The target is an HD-GYP domain-containing protein from the Colwelliaceae, a family of marine bacteria. The site lies toward the C-terminal end of the sequence used here, where a helical surface meets neighbouring loops and a short strand.

Target sequence: MACPKEYSSFNAGQVSINGIIMIKTSVYNLAIGMHVSKLDRDWLSTSFFRHSFLINNETQLKRLRAECLFVFIDNDKCKTKLLSPIQPTPTESIQSAGIKVKQTKKLLIKFFSQLKQGVKVDTKLLISSINTLSRDVFNDTTTYLYLVKLKEKDDSLSEKSMNVFIFYLAFAKHIGVKKTVLLEIGTAAILHDIGMISAPEELFKSAFLNKDERKFITNHTNVGIEILAHEKIFSNLTIKIIKSHHENVDGSGYPDGLSGRDISVYARMLNITCMYEALTRDRIYRKAISPIEAVNTLVRNINTKLDARLTLKFVEMLGLYPIGSTVYLNNGHLVQIISFNDKAGFCVIPYETATTKSLKAILVQAEDIDKIAGINSCFTEVS

The starting design was a helical minibinder of 65 residues: SDEEKLIEALKNLGEDSVEIIVEILQLIRRIFKRRGLKISDEDWHFIIFFLLKKQKIFQEERKKQ

This is the structural model for those sequences.
């Protein structure tokens, strides 16, 4: 039998009543030709005359979606068969990804600590972990992108590095970067700010930089390159990407003032990725901006800081409703996007409930989404 | 005029098009600023994706021929 996958047929909502199997089905998965055998509430509290009926028209679908969250389908009475489950609940995949990320992050923290203390470093275990995790992220970008949203807020260098690493490899997958360079570019992403390991913590706590702080920041790529060259095990491609990831396509960047295509494509990709991560990460002095606001900021920087084609490809990767966004459905419910598949649609969870661990994802389509909710409409701003 | 440039850029959207998308976005921003009109972040988001989708459809149609 085929290996079990997160795509497997799962029907946690099946109910047997008088020997009849009924399938608990989100109202957003209903179609004309399906037979509703039971509503999620007393039918007397709805506009329907019966608790059991065949869906014959769009008006009935709209009323079901307006008044109910789920119904029970008798698949044997349907004229249109209920398809297999479209998207697995990502909870187990997220937990597994979280363990893998934590393992690599621990090795990264140890590596940074050893470098900071000036002791001899053993990089082989870290590089092996980066190699494995690079392949895992590249093969399952949706899960790792959502993990970035779920992880505990942590303003450390290692946390930023892991976030950039995940976004960067998702970006690499989207534009079709070959698997043969994954270790090199993944290493560049996770180590891109290695020159910041001796930065004072105050640097990360202020919105304003004095003259010495700005000088430290503009020199960190050179410091990082020296550290990596001393270790002698990092590829020239990795070093080149890190050196140039602050170069701007208009030539205003550093360290060399490169412009346009003189900047490695991988460095131009990393510049975009770093900007997006910085905009969407919570900081002590500033809340993250929404993915939508971040996209608008990226687009405003096209042909000054950012490559136009690569930026539009990054935006395309994020999608119309990026993972981690909150949206209103047509029935007024506020939900969070947790995954997207072109064929299956959007997996969402209700945003307003206190515990996401106990909630099951609901599958919706783009036409079920009314509008994007801003960060300011989220209850997290109350705190 | 910016309006005339926008119309011409829209006619060219399906071709060598990354620079055309950038030009269209810049023109829309300039026209709205000059007219004292504001574009919300949500509207910008949908405009960006509309242009990306339109370009993709046109390029796919050309490849079929």
């Amino acid at each position: 039998m085929a290996c079990p996958k997160e795509y497997s047929s799962f029907n946690a909502g099946q109910v047997s009543i008088n020997g009849i199997i009924m399938i608990k089905t989100s109202v957003y998965n209903l179609a004309i030709g399906m037979h509703v055998s039971k509503l999620d509430r007393d039918w007397l509290s709805t506009s329907f005359f019966r608790h059991s009926f065949l869906i014959n028209n769009e008006t009935q679908l709209k009323r079901l979606r307006a008044e109910c969250l789920f119904v029970f389908i008798d698949n044997d009475k349907c004229k249109t068969k209920l398809l297999s489950p479209i998207q697995p609940t990502p909870t187990e995949s997220i937990q597994s990804a979280g363990i893998k990320v934590k393992q690599t992050k621990k090795l990264l923290i140890k590596f940074f600590s050893q470098l900071k203390q000036g002791v001899k470093v053993d990089t082989k275990l870290l590089i092996s972990s980066i190699n494995t995790l690079s392949r895992d992220v590249f093969n399952d970008t949706t899960t790792y992108l959502y993990l970035v949203k779920l992880k505990e807020k942590d303003d450390s260098l290692s946390e930023k590095s892991m976030n950039v690493f995940i976004f960067y490899l998702a970006f690499a997958k989207h534009i079709g970067v070959k698997k043969t360079v994954l270790l090199e570019i993944g290493t560049a992403a996770i180590l891109h700010d290695i020159g910041m390991i001796s930065a004072p913590e105050e640097l990360f706590k202020s919105a304003f930089l004095n003259k010495d702080e700005r000088k430290f920041i503009t020199n960190h790529t050179n410091v990082g390159i020296e550290i990596l060259a001393h270790e002698k095990i990092f590829s020239n491609l990795t070093i080149k990407i890190i050196k140039s990831h602050h170069e701007n396509v208009d030539g205003s960047g550093y360290p060399d003032g490169l412009s346009g295509r003189d900047i490695s494509v991988y460095a131009r990709m990393l510049n975009i990725t770093c900007m997006y991560e910085a905009l969407t990460r919570d900081r002590i002095y500033r809340k993250a901006i929404s993915p939508i606001e971040a996209v608008n900021t990226l687009v405003r920087n096209i042909n000054t800081k950012l490559d136009a084609r690569l930026t539009l490809k990054f935006v395309e990767m994020l999608g119309l409703y990026p993972i981690g966004s909150t949206v209103y459905l047509n029935n007024g419910h506020l939900v969070q996007i947790i995954s997207f598949n072109d064929k299956a649609g959007f997996c969402v969870i209700p945003y307003e409930t206190a515990t996401t661990k106990s909630l099951k994802a609901i599958l919706v389509q783009a036409e079920d989404i009314d509008k994007i909710a801003g960060i300011n409409s989220c209850f997290t701003e109350v705190s | 005029s910016d309006e005339e440039k926008l119309i011409e850029a829209l006619k060219n959207l399906g071709e060598d098009s990354v620079e055309i998308i950038v030009e269209i976005l810049q023109l829309i921003r300039r026209i709205f600023k000059r007219r004292g009109l504001k574009i919300s972040d949500e509207d910008w988001h949908f405009i960006i994706f509309f242009l990306l989708k339109k370009q993709k459809i046109f390029q796919e149609e050309r490849k079929k021929q």

Every structure and binding outcome below came from computer prediction, and none was measured. Each trial altered the current lead, meaning the best design up to that point, and was compared with it.

Trial 1 made the change D41→L in the binder's third helix, and predicted binding improved. The aspartate had hydrogen-bonded to the target's N296, but it also sat near the negative charge of E293. Leucine gave up that bonding and rested against I292, E293 and N296, while the binder's W44 picked up a hydrogen bond to N296. Trading charge repulsion for nonpolar contact probably explains the gain. This variant became the current lead.

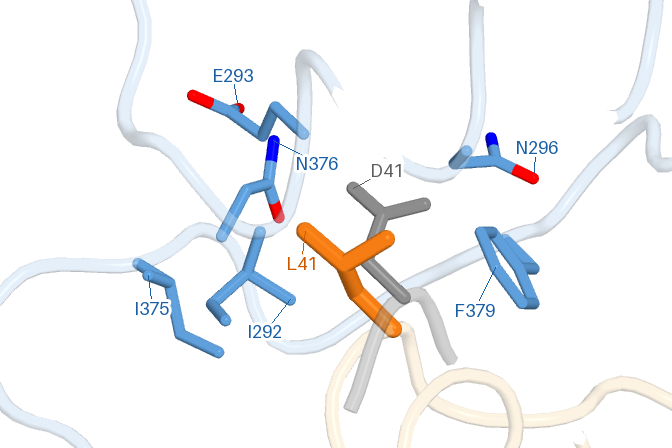
D41→L beside the target's I292, E293 and N296, with the old side chain in gray, the new one in orange and target residues in blue. Here and below, any dashes link polar atoms that lie close in one sampled model; only those that persist from model to model count as bonds in the text.

Trial 2 tested L25→V in the second helix, and the modelled variant was seemingly a much weaker binder. Both side chains only grazed the target's V299, so direct contact does not explain the drop. Elsewhere, the binder's W44 and H45 lost their snug fit against N296 and L320. Valine is shorter and less comfortable in a helix, so it may have disturbed the structure supporting them. Leucine stayed.

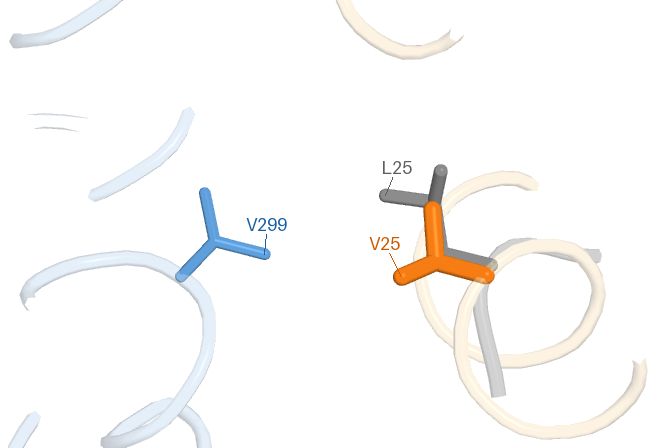
L25→V next to the target's V299.

Trial 3 paired L41→F with W44→F, which left the binder about equally potent in the prediction. F41 kept leucine's partners and reached on to the target's C378 and T380. F44, lacking tryptophan's ring NH, lost the hydrogen bond to N296 and leaned on V299 instead. The wider reach brought no net benefit, and neither change was kept.

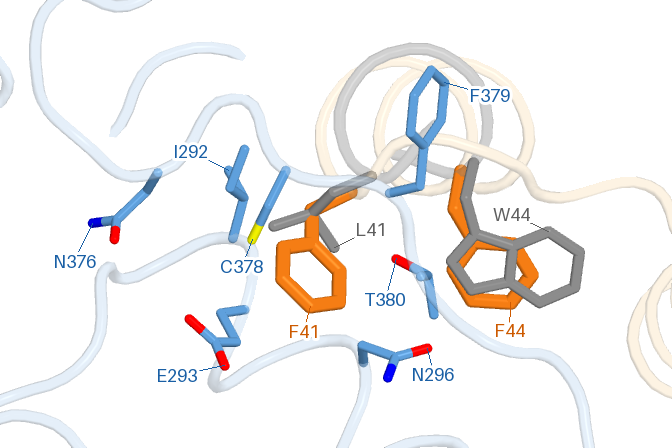
L41→F and W44→F among the target's I292, E293, N296, C378 and T380.

In trial 4, the H45→F variant in the third helix was set against the current lead, and its computed binding was far inferior. Histidine had nestled against the target's I292, V295 and L320 while hydrogen-bonding to the L320 backbone. Phenylalanine touched the same residues but could not make that bond, and the binder's L41 and F46 also lost contacts. This spot seems to need a ring that can satisfy a backbone polar group in greasy surroundings, so histidine remained.

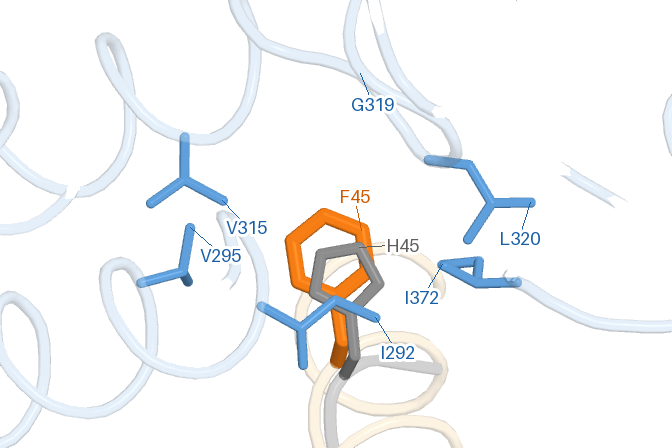
H45→F with the target's I292, V295 and L320.

Trial 5 combined L41→D with L52→I, both in the third helix, and made the predicted interaction weaker. Isoleucine sat more closely against the target's L312, V315 and E316 than leucine had. The restored aspartate regained its bonding to N296 but again faced the like charge of E293. Given trial 1, aspartate is the likelier culprit, though I52 was not tested alone. Both changes were dropped.

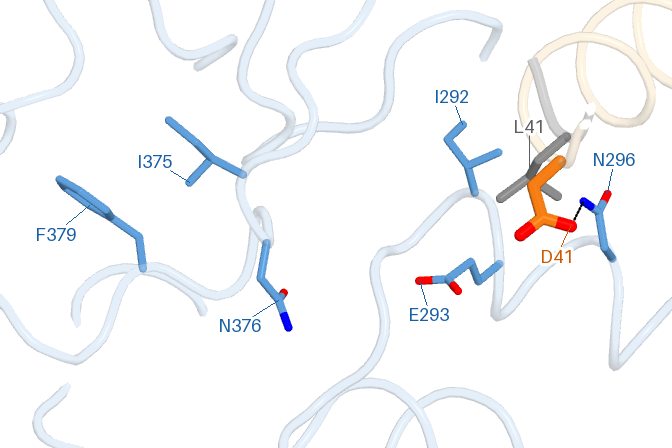
L41→D near the target's I292, E293 and N296.

Trial 6 tried L41→F alone, and predicted binding was essentially unchanged. The ring kept contact with the target's I292, E293 and N296 and added C378 and F379. Position 41 apparently had room for a larger nonpolar group without rewarding it, and the current lead kept leucine.

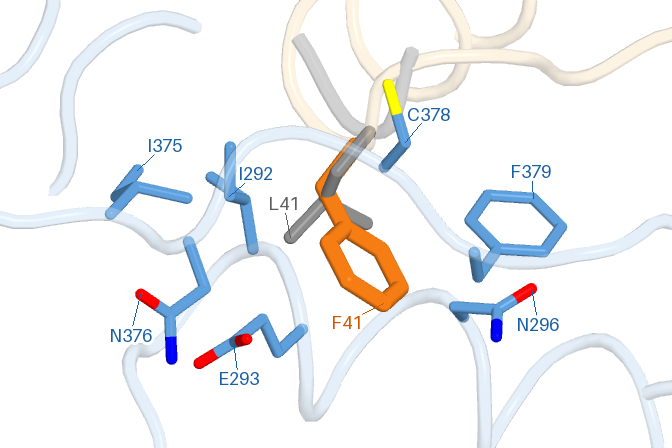
L41→F with the target's I292, E293, N296, C378 and F379.

Trial 7 introduced W44→Y and F46→Y in the third helix, and the modelled variant appeared to be a stronger binder. Y44 gave up tryptophan's contact with the target's N296 and lay against F379. At position 46, phenylalanine had touched L320 and Y321; tyrosine kept L320, met I372 and hydrogen-bonded to the I372 backbone. The binder's H45 also reached I372. A hydroxyl suits a strand with a free backbone partner, but the gain cannot be assigned to either change alone. Both were carried into the new current lead.

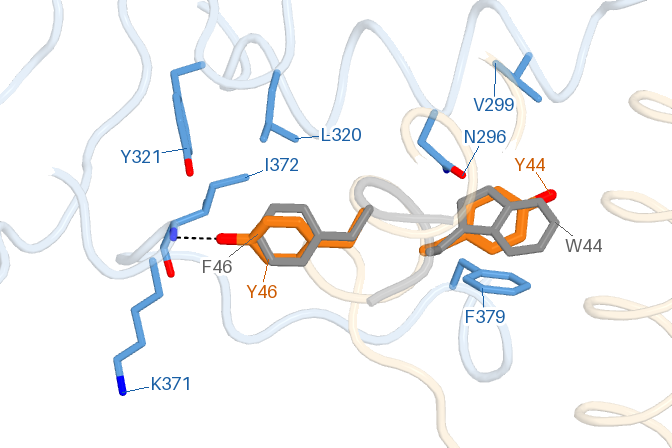
W44→Y and F46→Y with the target's N296, L320, Y321, I372 and F379.

Trial 8 brought in L25→Y and L37→V, which rendered the binder less potent in the prediction. Where leucine had only brushed the target's V299, Y25 pressed against it and hydrogen-bonded to N296. In the loop between the second and third helices, however, V37 lost the backbone hydrogen bond that L37 had made to T380, and neighbouring K38 lost its hold on C378 and E381. A displaced loop may have outweighed the new contacts, or tyrosine may have fitted poorly within the binder. Neither change was retained.

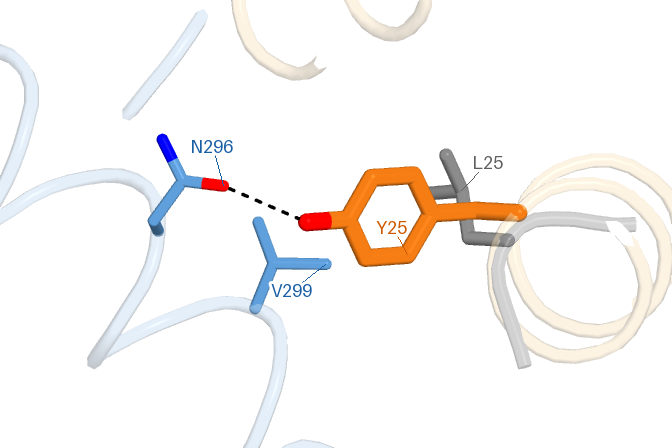
L25→Y beside the target's N296 and V299.

Trial 9 compared R34→S, in the second helix, with the current lead, and computed binding was practically indistinguishable. Neither side chain made a lasting contact with the target, which probably explains why losing a long, charged residue mattered so little. Arginine stayed.

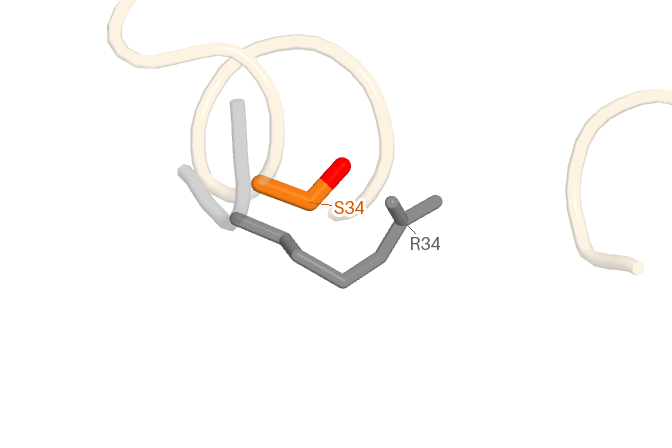
R34→S, with no target residue close enough to be drawn.

In trial 10, F49→N in the third helix made the predicted interaction much weaker. Phenylalanine had covered a patch formed by the target's V315, G319 and L320. Asparagine held on to L320 alone, hydrogen-bonding to its backbone, and the binder's E42 and H45 lost touch with I372. A small polar group was apparently a poor substitute for a broad ring on this nonpolar surface, and the change was discarded.

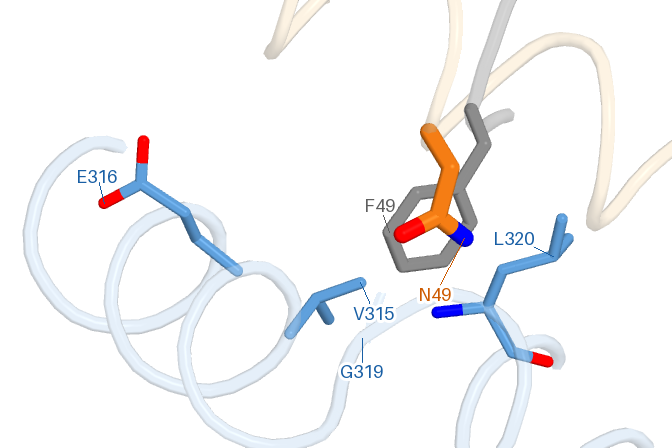
F49→N with the target's V315, G319 and L320.

Trial 11 reversed a charge in the second helix with R29→E, and predicted binding stayed about the same. Arginine had lain against the target's F379 and R300, despite sharing a positive charge with the latter. Glutamate removed that repulsion, but it formed no salt bridge, only skimmed R300 and left F379. The benefit and the loss may have cancelled, and R29 was kept.

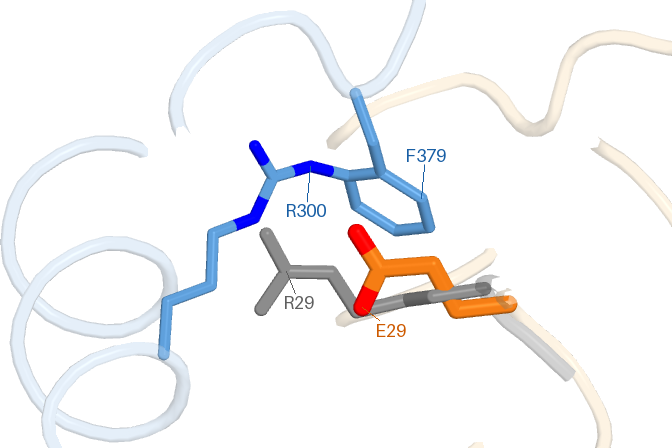
R29→E near the target's R300 and F379.

Trial 12 joined H45→F with F49→Q, and the modelled variant looked like a weaker binder. F45 added contact with the target's P322 but again lacked the hydrogen bond to L320. Q49 stayed against G319 and L320 and bonded to the backbones of V315 and G319, while losing the ring's nonpolar contact with V315. The result echoed trials 4 and 10, although the two effects cannot be separated. Both original residues remained.

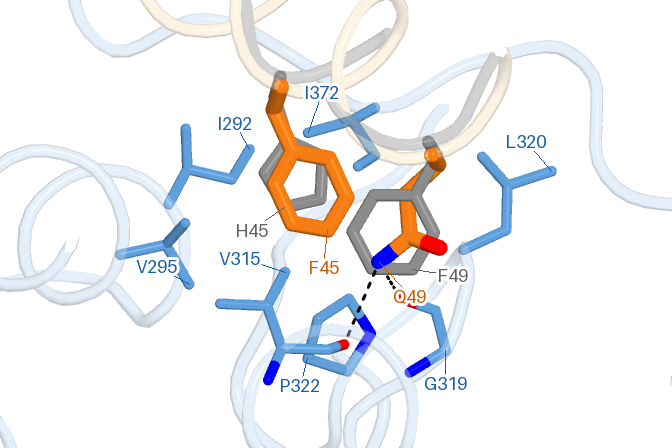
H45→F and F49→Q among the target's I292, V295, V315, G319, L320 and P322.

Trial 13 tested K33→Q in the second helix, leaving the binder about as potent as before in the prediction. Lysine had only grazed the target's T380, whereas glutamine settled against E381 and V382. Meanwhile, the binder's K38 lost its salt bridge to E381. Contacts at this edge seemed to rearrange with little consequence, and the change was not adopted.

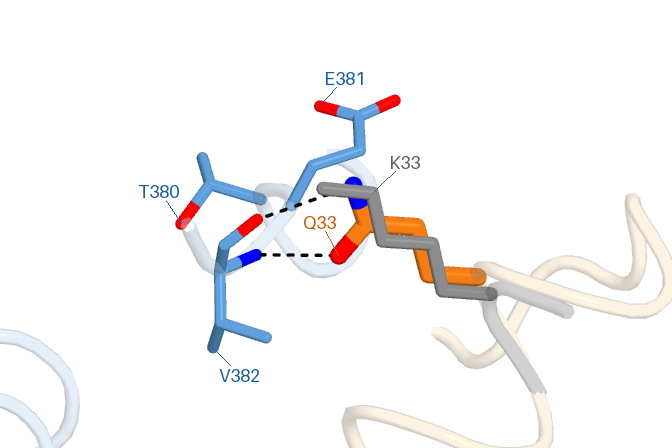
K33→Q beside the target's T380, E381 and V382.

In trial 14, the V18→P variant was set against the current lead, and its computed binding was superior. Proline touched the target's A308 and R309, just as valine had. Nearby, the binder's D16 gained a backbone hydrogen bond to R309, and E19 gained a hydrogen bond to N303. Position 18 lies near the start of the second helix, where proline is often well tolerated, and its rigidity may have positioned those neighbours. The change was kept.

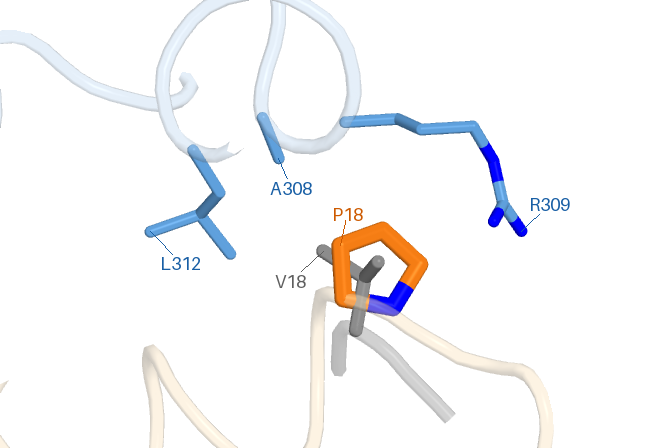
V18→P with the target's A308, R309 and L312.

That variant was the best design overall, carrying V18→P, D41→L, W44→Y and F46→Y. It was predicted to bind far better than the starting design, with a confidently modelled interface.

Final sequence: SDEEKLIEALKNLGEDSPEIIVEILQLIRRIFKRRGLKISLEDYHYIIFFLLKKQKIFQEERKKQ

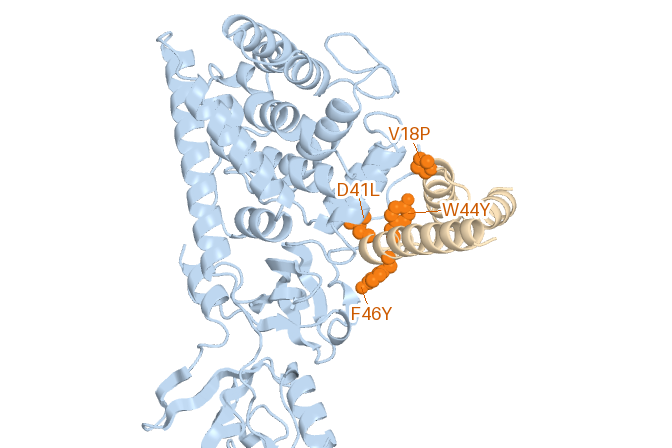
The whole final complex, with the target in pale blue, the binder in pale orange and the side chains that differ from the start as orange spheres.

For this target, the predictions favor an interface centred on the binder's third helix. They favor histidine at 45, which combines a close fit with a hydrogen bond to the target's L320 backbone, and phenylalanine at 49 to cover V315, G319 and L320. Position 41, beside the target's E293, suits a nonpolar residue, with leucine and phenylalanine doing about equally well. Tyrosines at 44 and 46 are favored as a pair, with Y46 bonding to the target's I372 backbone. On the second helix, proline is preferred at 18, against the target's A308 and R309, while positions 29, 33 and 34 tolerated the substitutions tried.

The predictions argue against aspartate at 41, phenylalanine at 45, a polar amide at 49 and valine in place of the binder's L25. Extra hydrogen bonds were not enough on their own: the designs fared best where those bonds came with well-covered nonpolar surface.